Designing a minibinder for the guanylate kinase-like domain of Disks large homolog 1

The target is the guanylate kinase-like domain of human Disks large homolog 1, a scaffolding protein at cell junctions.

Target sequence: TRPVIILGPMKDRINDDLISEFPDKFGSCVPHTTRPKRDYEVDGRDYHFVTSREQMEKDIQEHKFIEAGQYNNHLYGTSVQSVREVAEKGKHCILDVSGNAIKRLQIAQLYPISIFIKPKSMENIMEMNKRLTEEQARKTFERAMKLEQEFTEHFTAIVQGDTLEDIYNQVKQIIE

Starting binder, 63 residues: SLYQQLVDLVKRKGPPGPGFLEKFSLEEKKEILKSQGIEVKEDSEVDNKFFQLMEDIRDKLNQ

Folding the sequences together gives this model.
């Protein structure tokens, strides 16, 4: 089952709604880290805790991760295998990743459904997210336009709407 | 506030990964760090400090 990458403003709300409404159809994958496990964390639930930094560095070089980074001398990443495992269970893996991960998934033959939520305007963003100031909405609009410019050739679909409900319904229809 | 938006995001999304850093612009991250009294001398420090802040928020939420 194809992974799902939603990009653009309000994507987090749409992702949360999909997982909440259809938990049998959608899932998330567990990221990897070299950071030591904390007492409240569970290996395989919160992260796959990797004890060998060298092994994770090697796995990253071997293209086993669709996205990886280093923060405070610890590695973090989303592995191709974690995405594959969710797909093999017949679920759409909801991926909270950058647009760069689309290409990496395609190379791994995991062909994501990539949906860009294109805001109509700064005002459209503010209507859908009342918590934003005008400055925040303007920056959000600018980031969305740059994101479209950079990744438009990789989108499966572009959606627009006046309400979150309209956008959510369009997203559901595209994924069906 | 931007800080409250970060707290809400960490609460909903669970363990942070690299994709979390894409949710805020460089300037937004700097504003949040400043609001929490975290000094940033160079832009190159922003992502490390911001990631640590996300981890600290997650730790507090799980106390």
């Amino acid at each position: 089952t194809r992974p799902v990458i939603i990009l653009g403003p309000m994507k987090d709300r749409i992702n949360d709604d999909l997982i909440s409404e259809f938990p049998d159809k959608f899932g998330s994958c567990v990221p990897h880290t070299t950071r030591p496990k904390r007492d409240y964390e569970v290996d395989g639930r919160d992260y796959h805790f990797v004890t060998s930094r060298e092994q994770m560095e090697k796995d990253i070089q071997e293209h086993k991760f669709i996205e990886a980074g280093q923060y405070n001398n610890h590695l973090y990443g989303t592995s191709v295998q974690s995405v594959r495992e969710v797909a093999e269970k017949g679920k759409h893996c909801i991926l909270d990743v950058s647009g760069n991960a689309i290409k990496r998934l395609q190379i791994a033959q995991l062909y994501p459904i990539s949906i860009f939520i294109k805001p109509k305007s700064m005002e459209n963003i503010m209507e859908m997210n009342k918590r934003l100031t005008e400055e925040q909405a303007r920056k959000t609009f600018e980031r969305a336009m740059k994101l479209e410019q950079e990744f438009t050739e990789h989108f499966t679909a572009i959606v627009q709407g006046d309400t979150l409900e309209d956008i959510y319904n369009q997203v559901k229809q595209i994924i069906e | 506030s931007l800080y409250q938006q970060l707290v809400d995001l960490v609460k909903r999304k669970g363990p942070p990964g690299p994709g979390f850093l894409e949710k805020f612009s460089l300037e937004e991250k700097k504003e949040i760090l400043k609001s929490q009294g975290i000094e940033v001398k160079e832009d190159s420090e922003v992502d490390n400090k911001f990631f640590q802040l996300m981890e600290d928020i997650r730790d507090k939420l799980n106390q």

The target's site includes charged loops (Arg35, Arg38, Glu41, Asp46), strands bearing Tyr71 and Tyr76, and an acidic area around Asp12 and Asp96. All structures and binding changes here are computed, not measured. Each mutant is made from, and compared with, the baseline: the best design so far. Edits are always in the binder, and target residues are identified as such.

1. Does the Gly19Ser/Lys23Tyr mutant lose affinity? In helix 2, Gly19 grazes target Glu67 and Asp96, while Lys23 forms salt bridges with target Asp12 and Asp96. Prediction: Yes, slightly, so the baseline stays. Ser19 rests against target Asp96, and Tyr23 hydrogen-bonds to it. These contacts may not quite repay the lost charge pairing.

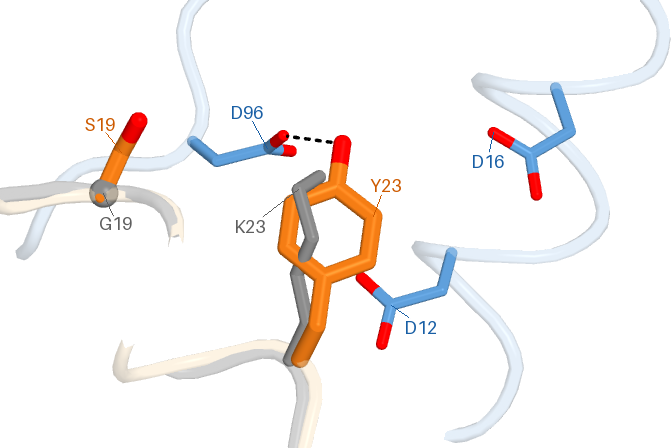
Lys23Tyr and Gly19Ser by target Asp12, Asp16 and Asp96, with the old binder overlaid on the new pose; old side chains are gray, new ones orange and target residues blue. Each close-up shows one of several predicted models, with close polar atoms joined by dashes; a bond that most other predictions lack is treated as absent in the text.

2. Is Lys13Thr/Phe51Val worth pursuing for binding? Lys13 in helix 1 pairs with target Asp12 and Asp16; Phe51 in helix 4 lies against target Tyr71 and Tyr76. Prediction: No, it binds worse. Thr13 makes no lasting contact, and Val51 reaches only target Tyr71. Either shortening could be responsible.

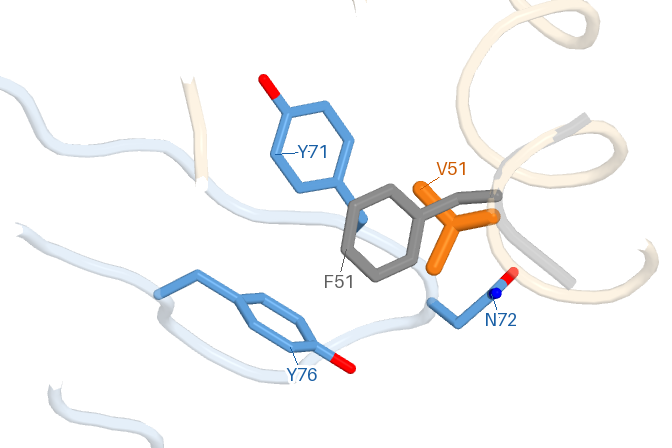
Phe51Val by target Tyr71, Asn72 and Tyr76.

3. Is the binder improved by Leu21Phe/Asp59Met? Leu21 in helix 2 touches target Tyr71; Asp59 in helix 4 pairs with target Arg38 and hydrogen-bonds to target Tyr40. Prediction: It appears not; binding worsens greatly. The mutant cannot be placed reliably, so crowding or lost polar bonds are only guesses.

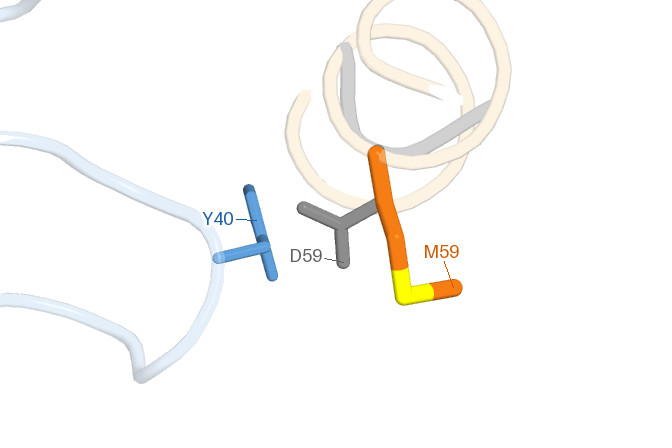
Asp59Met by target Tyr40, with the old binder overlaid.

4. Does Gln52Asn/Glu55Phe sacrifice binding strength? In helix 4, Gln52 skims target Arg38 and Asn72, while Glu55 bridges target Arg35 and Arg38 and hydrogen-bonds to target Tyr76. Prediction: Yes, a great deal. Asn52 bonds to target Asn72, and Phe55 meets target Arg35, Tyr47 and Tyr76. A neutral ring probably cannot replace an acid between arginines.

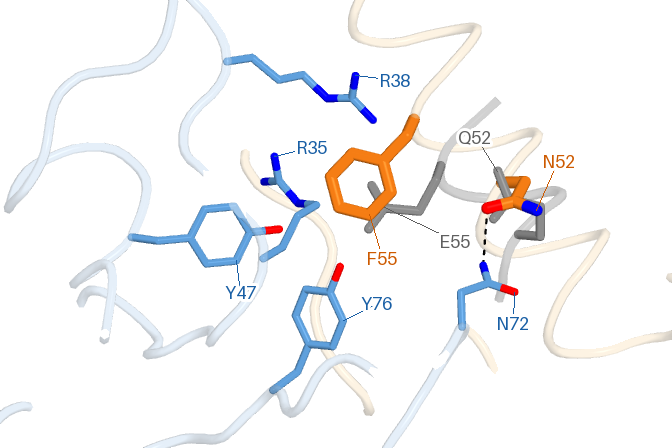
Glu55Phe and Gln52Asn by target Arg35, Arg38, Tyr47, Asn72 and Tyr76.

5. Is Phe51Tyr/Glu55Tyr beneficial, detrimental or neutral? Phe51 contacts the target's strand tyrosines, and Glu55 its loop arginines. Prediction: Strongly detrimental. No trustworthy arrangement emerges, so contacts cannot explain the result, though the acid at 55 is again missing.

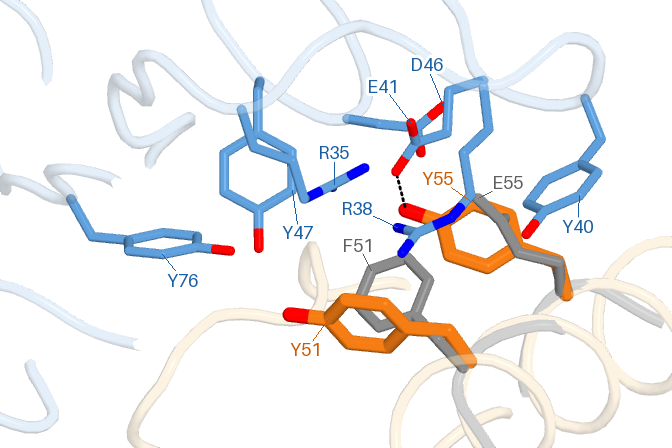
Glu55Tyr and Phe51Tyr near target Arg35, Arg38 and Tyr76, with the old binder overlaid.

6. What affinity change is expected for Gly19Tyr/Asp47Val? Gly19 sits near target Glu67 and Asp96; Asp47 in helix 4 brushes target Tyr71. Prediction: A decrease. Tyr19 hydrogen-bonds to target Glu67 and Thr78, and Val47 leans on target Tyr71. However, binder Pro18 loses target Glu67 and Ala68, suggesting that the ring displaces its neighbor.

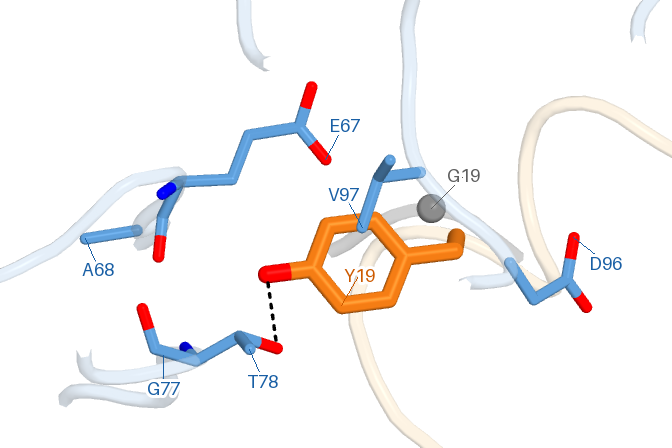
Gly19Tyr by target Glu67, Thr78, Asp96 and Val97.

7. Does the Pro18Ile/Arg58Tyr mutant lose affinity? Pro18 in helix 2 sits on the target's strands; Arg58 in helix 4 pairs with target Glu41 and Asp46 but lies near target Arg35. Prediction: No, it gains affinity and becomes the baseline. Ile18 fits against target Glu67, Ala68 and Tyr76, and Tyr58 against target Tyr40 and Glu41. Better hydrophobic fit, relief of charge repulsion, or both may contribute.

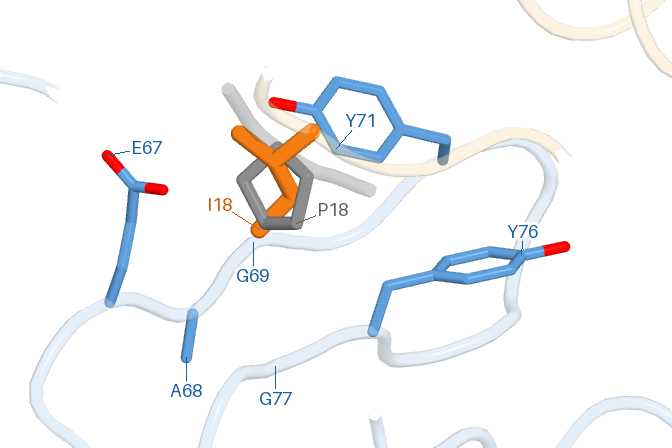
Pro18Ile by target Glu67, Ala68, Tyr71 and Tyr76.

8. Is Ile18Phe/Asn48Tyr worth pursuing? Ile18 touches target Glu67, Ala68 and Tyr76; Asn48 in helix 4 makes backbone hydrogen bonds with target Asn72. Prediction: No, it binds far worse. Phe18 additionally reaches target Gly69 and Tyr71, while Tyr48 bonds to target Asn72 without the backbone links. Binder Glu55 and Tyr58 lose contacts, so the bulk may unseat helix 4.

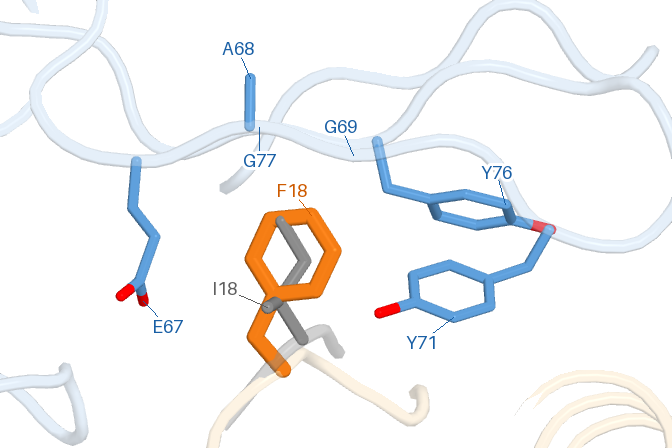
Ile18Phe by target Glu67, Ala68, Gly69, Tyr71 and Tyr76.

9. Is the binder improved by Gln5Tyr/Asn62Val? Gln5 in helix 1 just reaches target Arg131; Asn62 in helix 4 rests on target Tyr40. Prediction: It appears not; binding worsens sharply. Both replacements contact the same partners, but binder Tyr58 loses its packing with target Tyr40 and Glu41. The harm may be indirect.

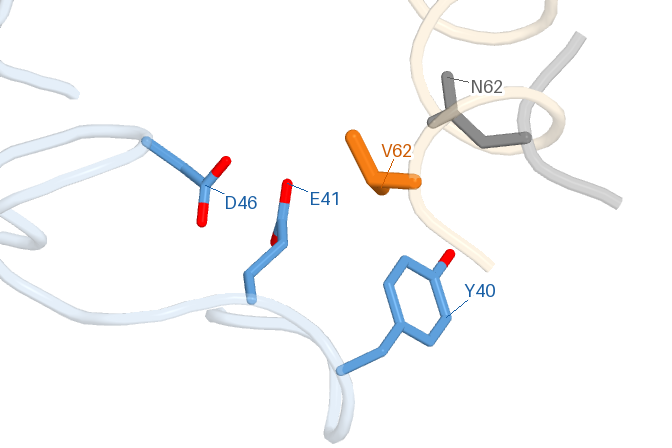
Asn62Val by target Tyr40, Glu41 and Asp46.

10. Does Gly19Leu/Glu55Asp sacrifice binding strength? Gly19 grazes target Asp96; Glu55 engages target Arg35, Arg38 and Tyr76. Prediction: No, strength is roughly preserved, and the baseline stays. Leu19 covers target Asp96 and Val97, while Asp55 pairs only with target Arg38. Gains and losses may cancel.

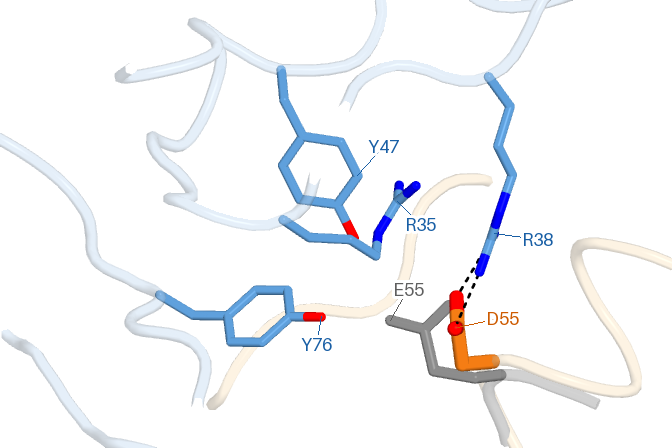
Glu55Asp by target Arg35, Arg38, Tyr47 and Tyr76.

11. Which label fits Gly17Gln/Lys23Tyr: beneficial, detrimental or neutral? Loop residue Gly17 skims target Tyr47; Lys23 pairs with target Asp12 and Asp96. Prediction: Slightly beneficial, and both edits join the baseline. Gln17 meets target Pro31, and Tyr23 spans target Lys11, Asp12 and Asp96. Binder Arg12 and Lys13 gain salt bridges in this acidic area, perhaps covering for the removed lysine.

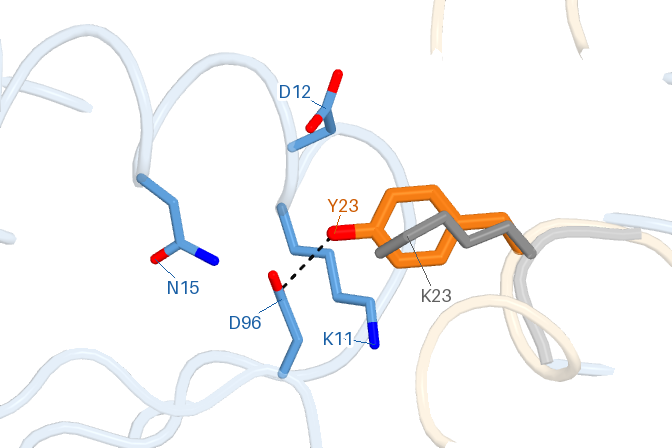
Lys23Tyr by target Lys11, Asp12, Asn15 and Asp96.

12. What affinity change is expected for Asp47Leu/Asp59Arg? Asp47 hardly reaches target Tyr71; Asp59 touches target Arg38 and hydrogen-bonds to target Tyr40. Prediction: A decrease. Leu47 stays peripheral, while Arg59 gives up the hydrogen bond and puts positive charge beside target Arg38. Repulsion is a likely cause.

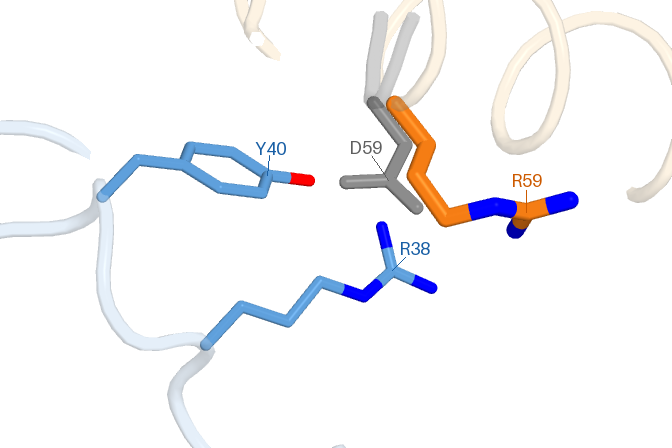
Asp59Arg by target Arg38 and Tyr40.

13. Does the Ser35Glu/Glu55Asp mutant lose affinity? Ser35 in helix 3 has no regular target partner; Glu55 holds target Arg35, Arg38 and Tyr76. Prediction: No, it gains a little and becomes the baseline. Glu35 remains unengaged. Asp55 now bridges both target arginines, unlike in mutant 10, and binder Tyr58 hydrogen-bonds to target Glu41. The shorter acid may suit this background.

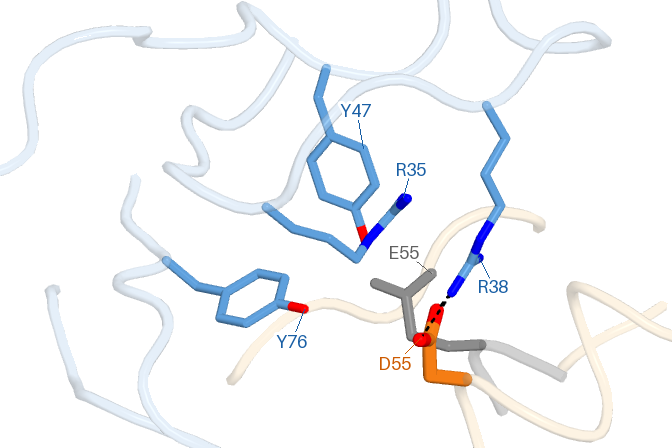
Glu55Asp by target Arg35, Arg38, Tyr47 and Tyr76.

14. Is Glu22Gly/Asp55Phe worth pursuing? Glu22 in helix 2 touches target Ser98; Asp55 pairs with target Arg35 and Arg38. Prediction: No, it binds worse. Gly22 loses contact, Phe55 lies against the arginines without balancing their charge, and the binder shifts. Lost salt bridges probably matter, and glycine may also loosen its helix.

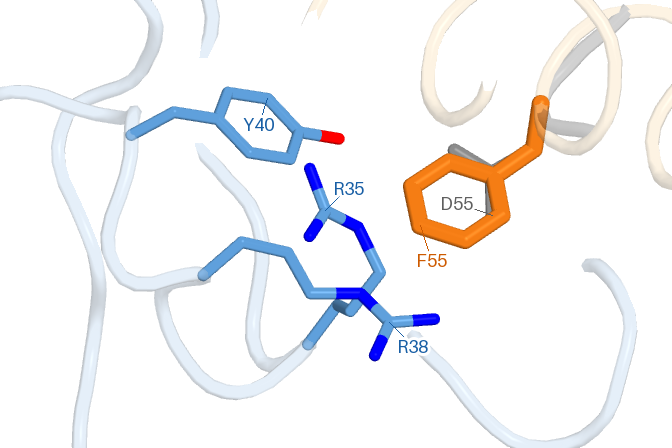
Asp55Phe by target Arg35, Arg38 and Tyr40, with the old binder overlaid.

15. Is the binder improved by Gly19Ala/Tyr23Lys? Gly19 hovers near target Asp96 and its neighbors; Tyr23 covers target Lys11, Asp12 and Asp96. Prediction: It appears not; little changes, and neither edit is kept. Ala19 touches target Asp96, and Lys23 recovers its salt bridges. Lysine and tyrosine seem comparable ways to meet these acids.

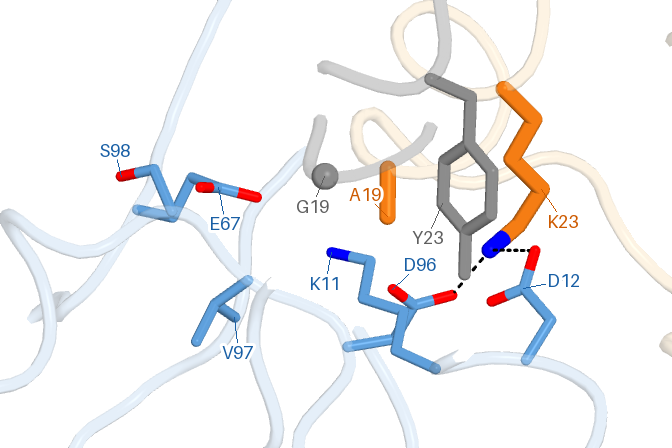
Tyr23Lys and Gly19Ala by target Lys11, Asp12 and Asp96.

16. Does Pro16Ala/Phe20His sacrifice binding strength? The loop backbone at Pro16 hydrogen-bonds to target Tyr47; Phe20 in helix 2 touches target Asp96. Prediction: No, strength is about the same, and the baseline stays. Both contacts survive, plausibly because a backbone bond needs no particular side chain and histidine still supplies a ring.

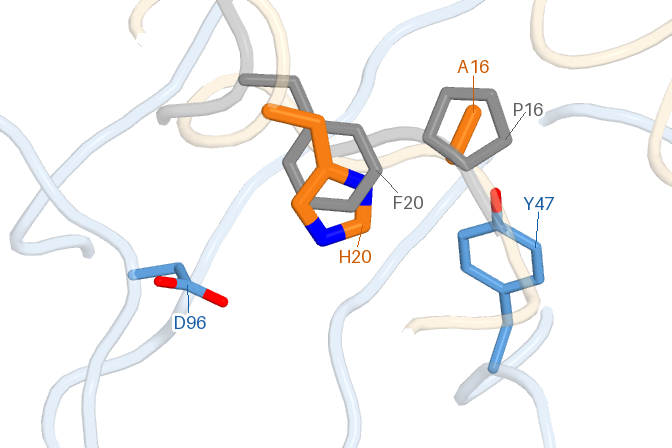
Pro16Ala and Phe20His by target Tyr47 and Asp96.

17. Is Gly19Ser/Asp56Glu beneficial, detrimental or neutral? Gly19 lightly brushes target Lys11, Glu67, Asp96 and Val97; Asp56 in helix 4 makes no lasting contact. Prediction: Slightly beneficial, and both edits are kept. Ser19 hydrogen-bonds to the side chain and backbone of target Asp96 and touches target Val97, while Glu56 stays unengaged. Serine looks the likelier contributor, though mutant 1 suggests its value depends on context.

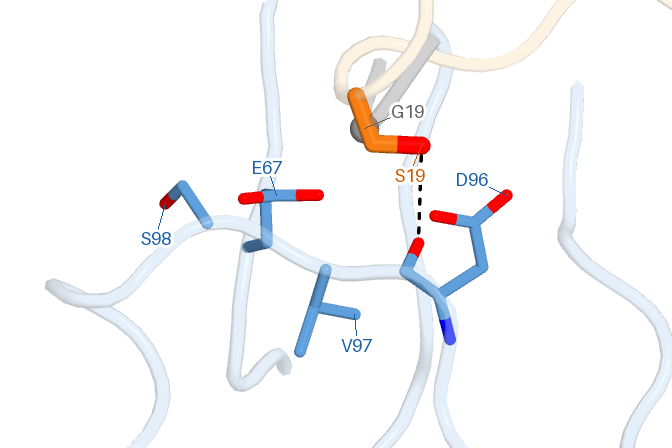
Gly19Ser by target Glu67, Asp96, Val97 and Ser98.

Mutant 17 is the best design overall, with a confidently modelled interface and far better predicted binding than the start. It carries Gly17Gln, Pro18Ile, Gly19Ser, Lys23Tyr, Ser35Glu, Glu55Asp, Asp56Glu and Arg58Tyr.

Final sequence: SLYQQLVDLVKRKGPPQISFLEYFSLEEKKEILKEQGIEVKEDSEVDNKFFQLMDEIYDKLNQ

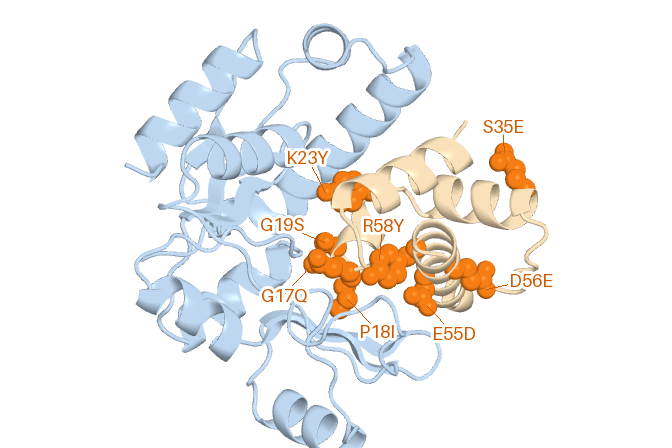
The final complex, with the target pale blue, the binder pale orange and side chains changed from the start as orange spheres.

What does this target want? Because the edits come in pairs, individual preferences remain inferences. On binder helix 4, the predictions favor an acid at 55 facing target Arg35 and Arg38, with Tyr58 and Asp59 beside target Tyr40. Against the target's strands, they favor hydrophobic Ile18, Leu21 and Phe51. Around target Asp12 and Asp96, they favor positive charges at binder positions 12 and 13, a small hydrogen-bonding side chain at 19, and tyrosine or lysine at 23.

The predictions argue against aromatic rings at binder positions 18, 19 and 55, positive charge at 59, and shortening 13 and 51 together. Added packing appears to help little when it costs a charge pair or dislodges a well-placed neighbor.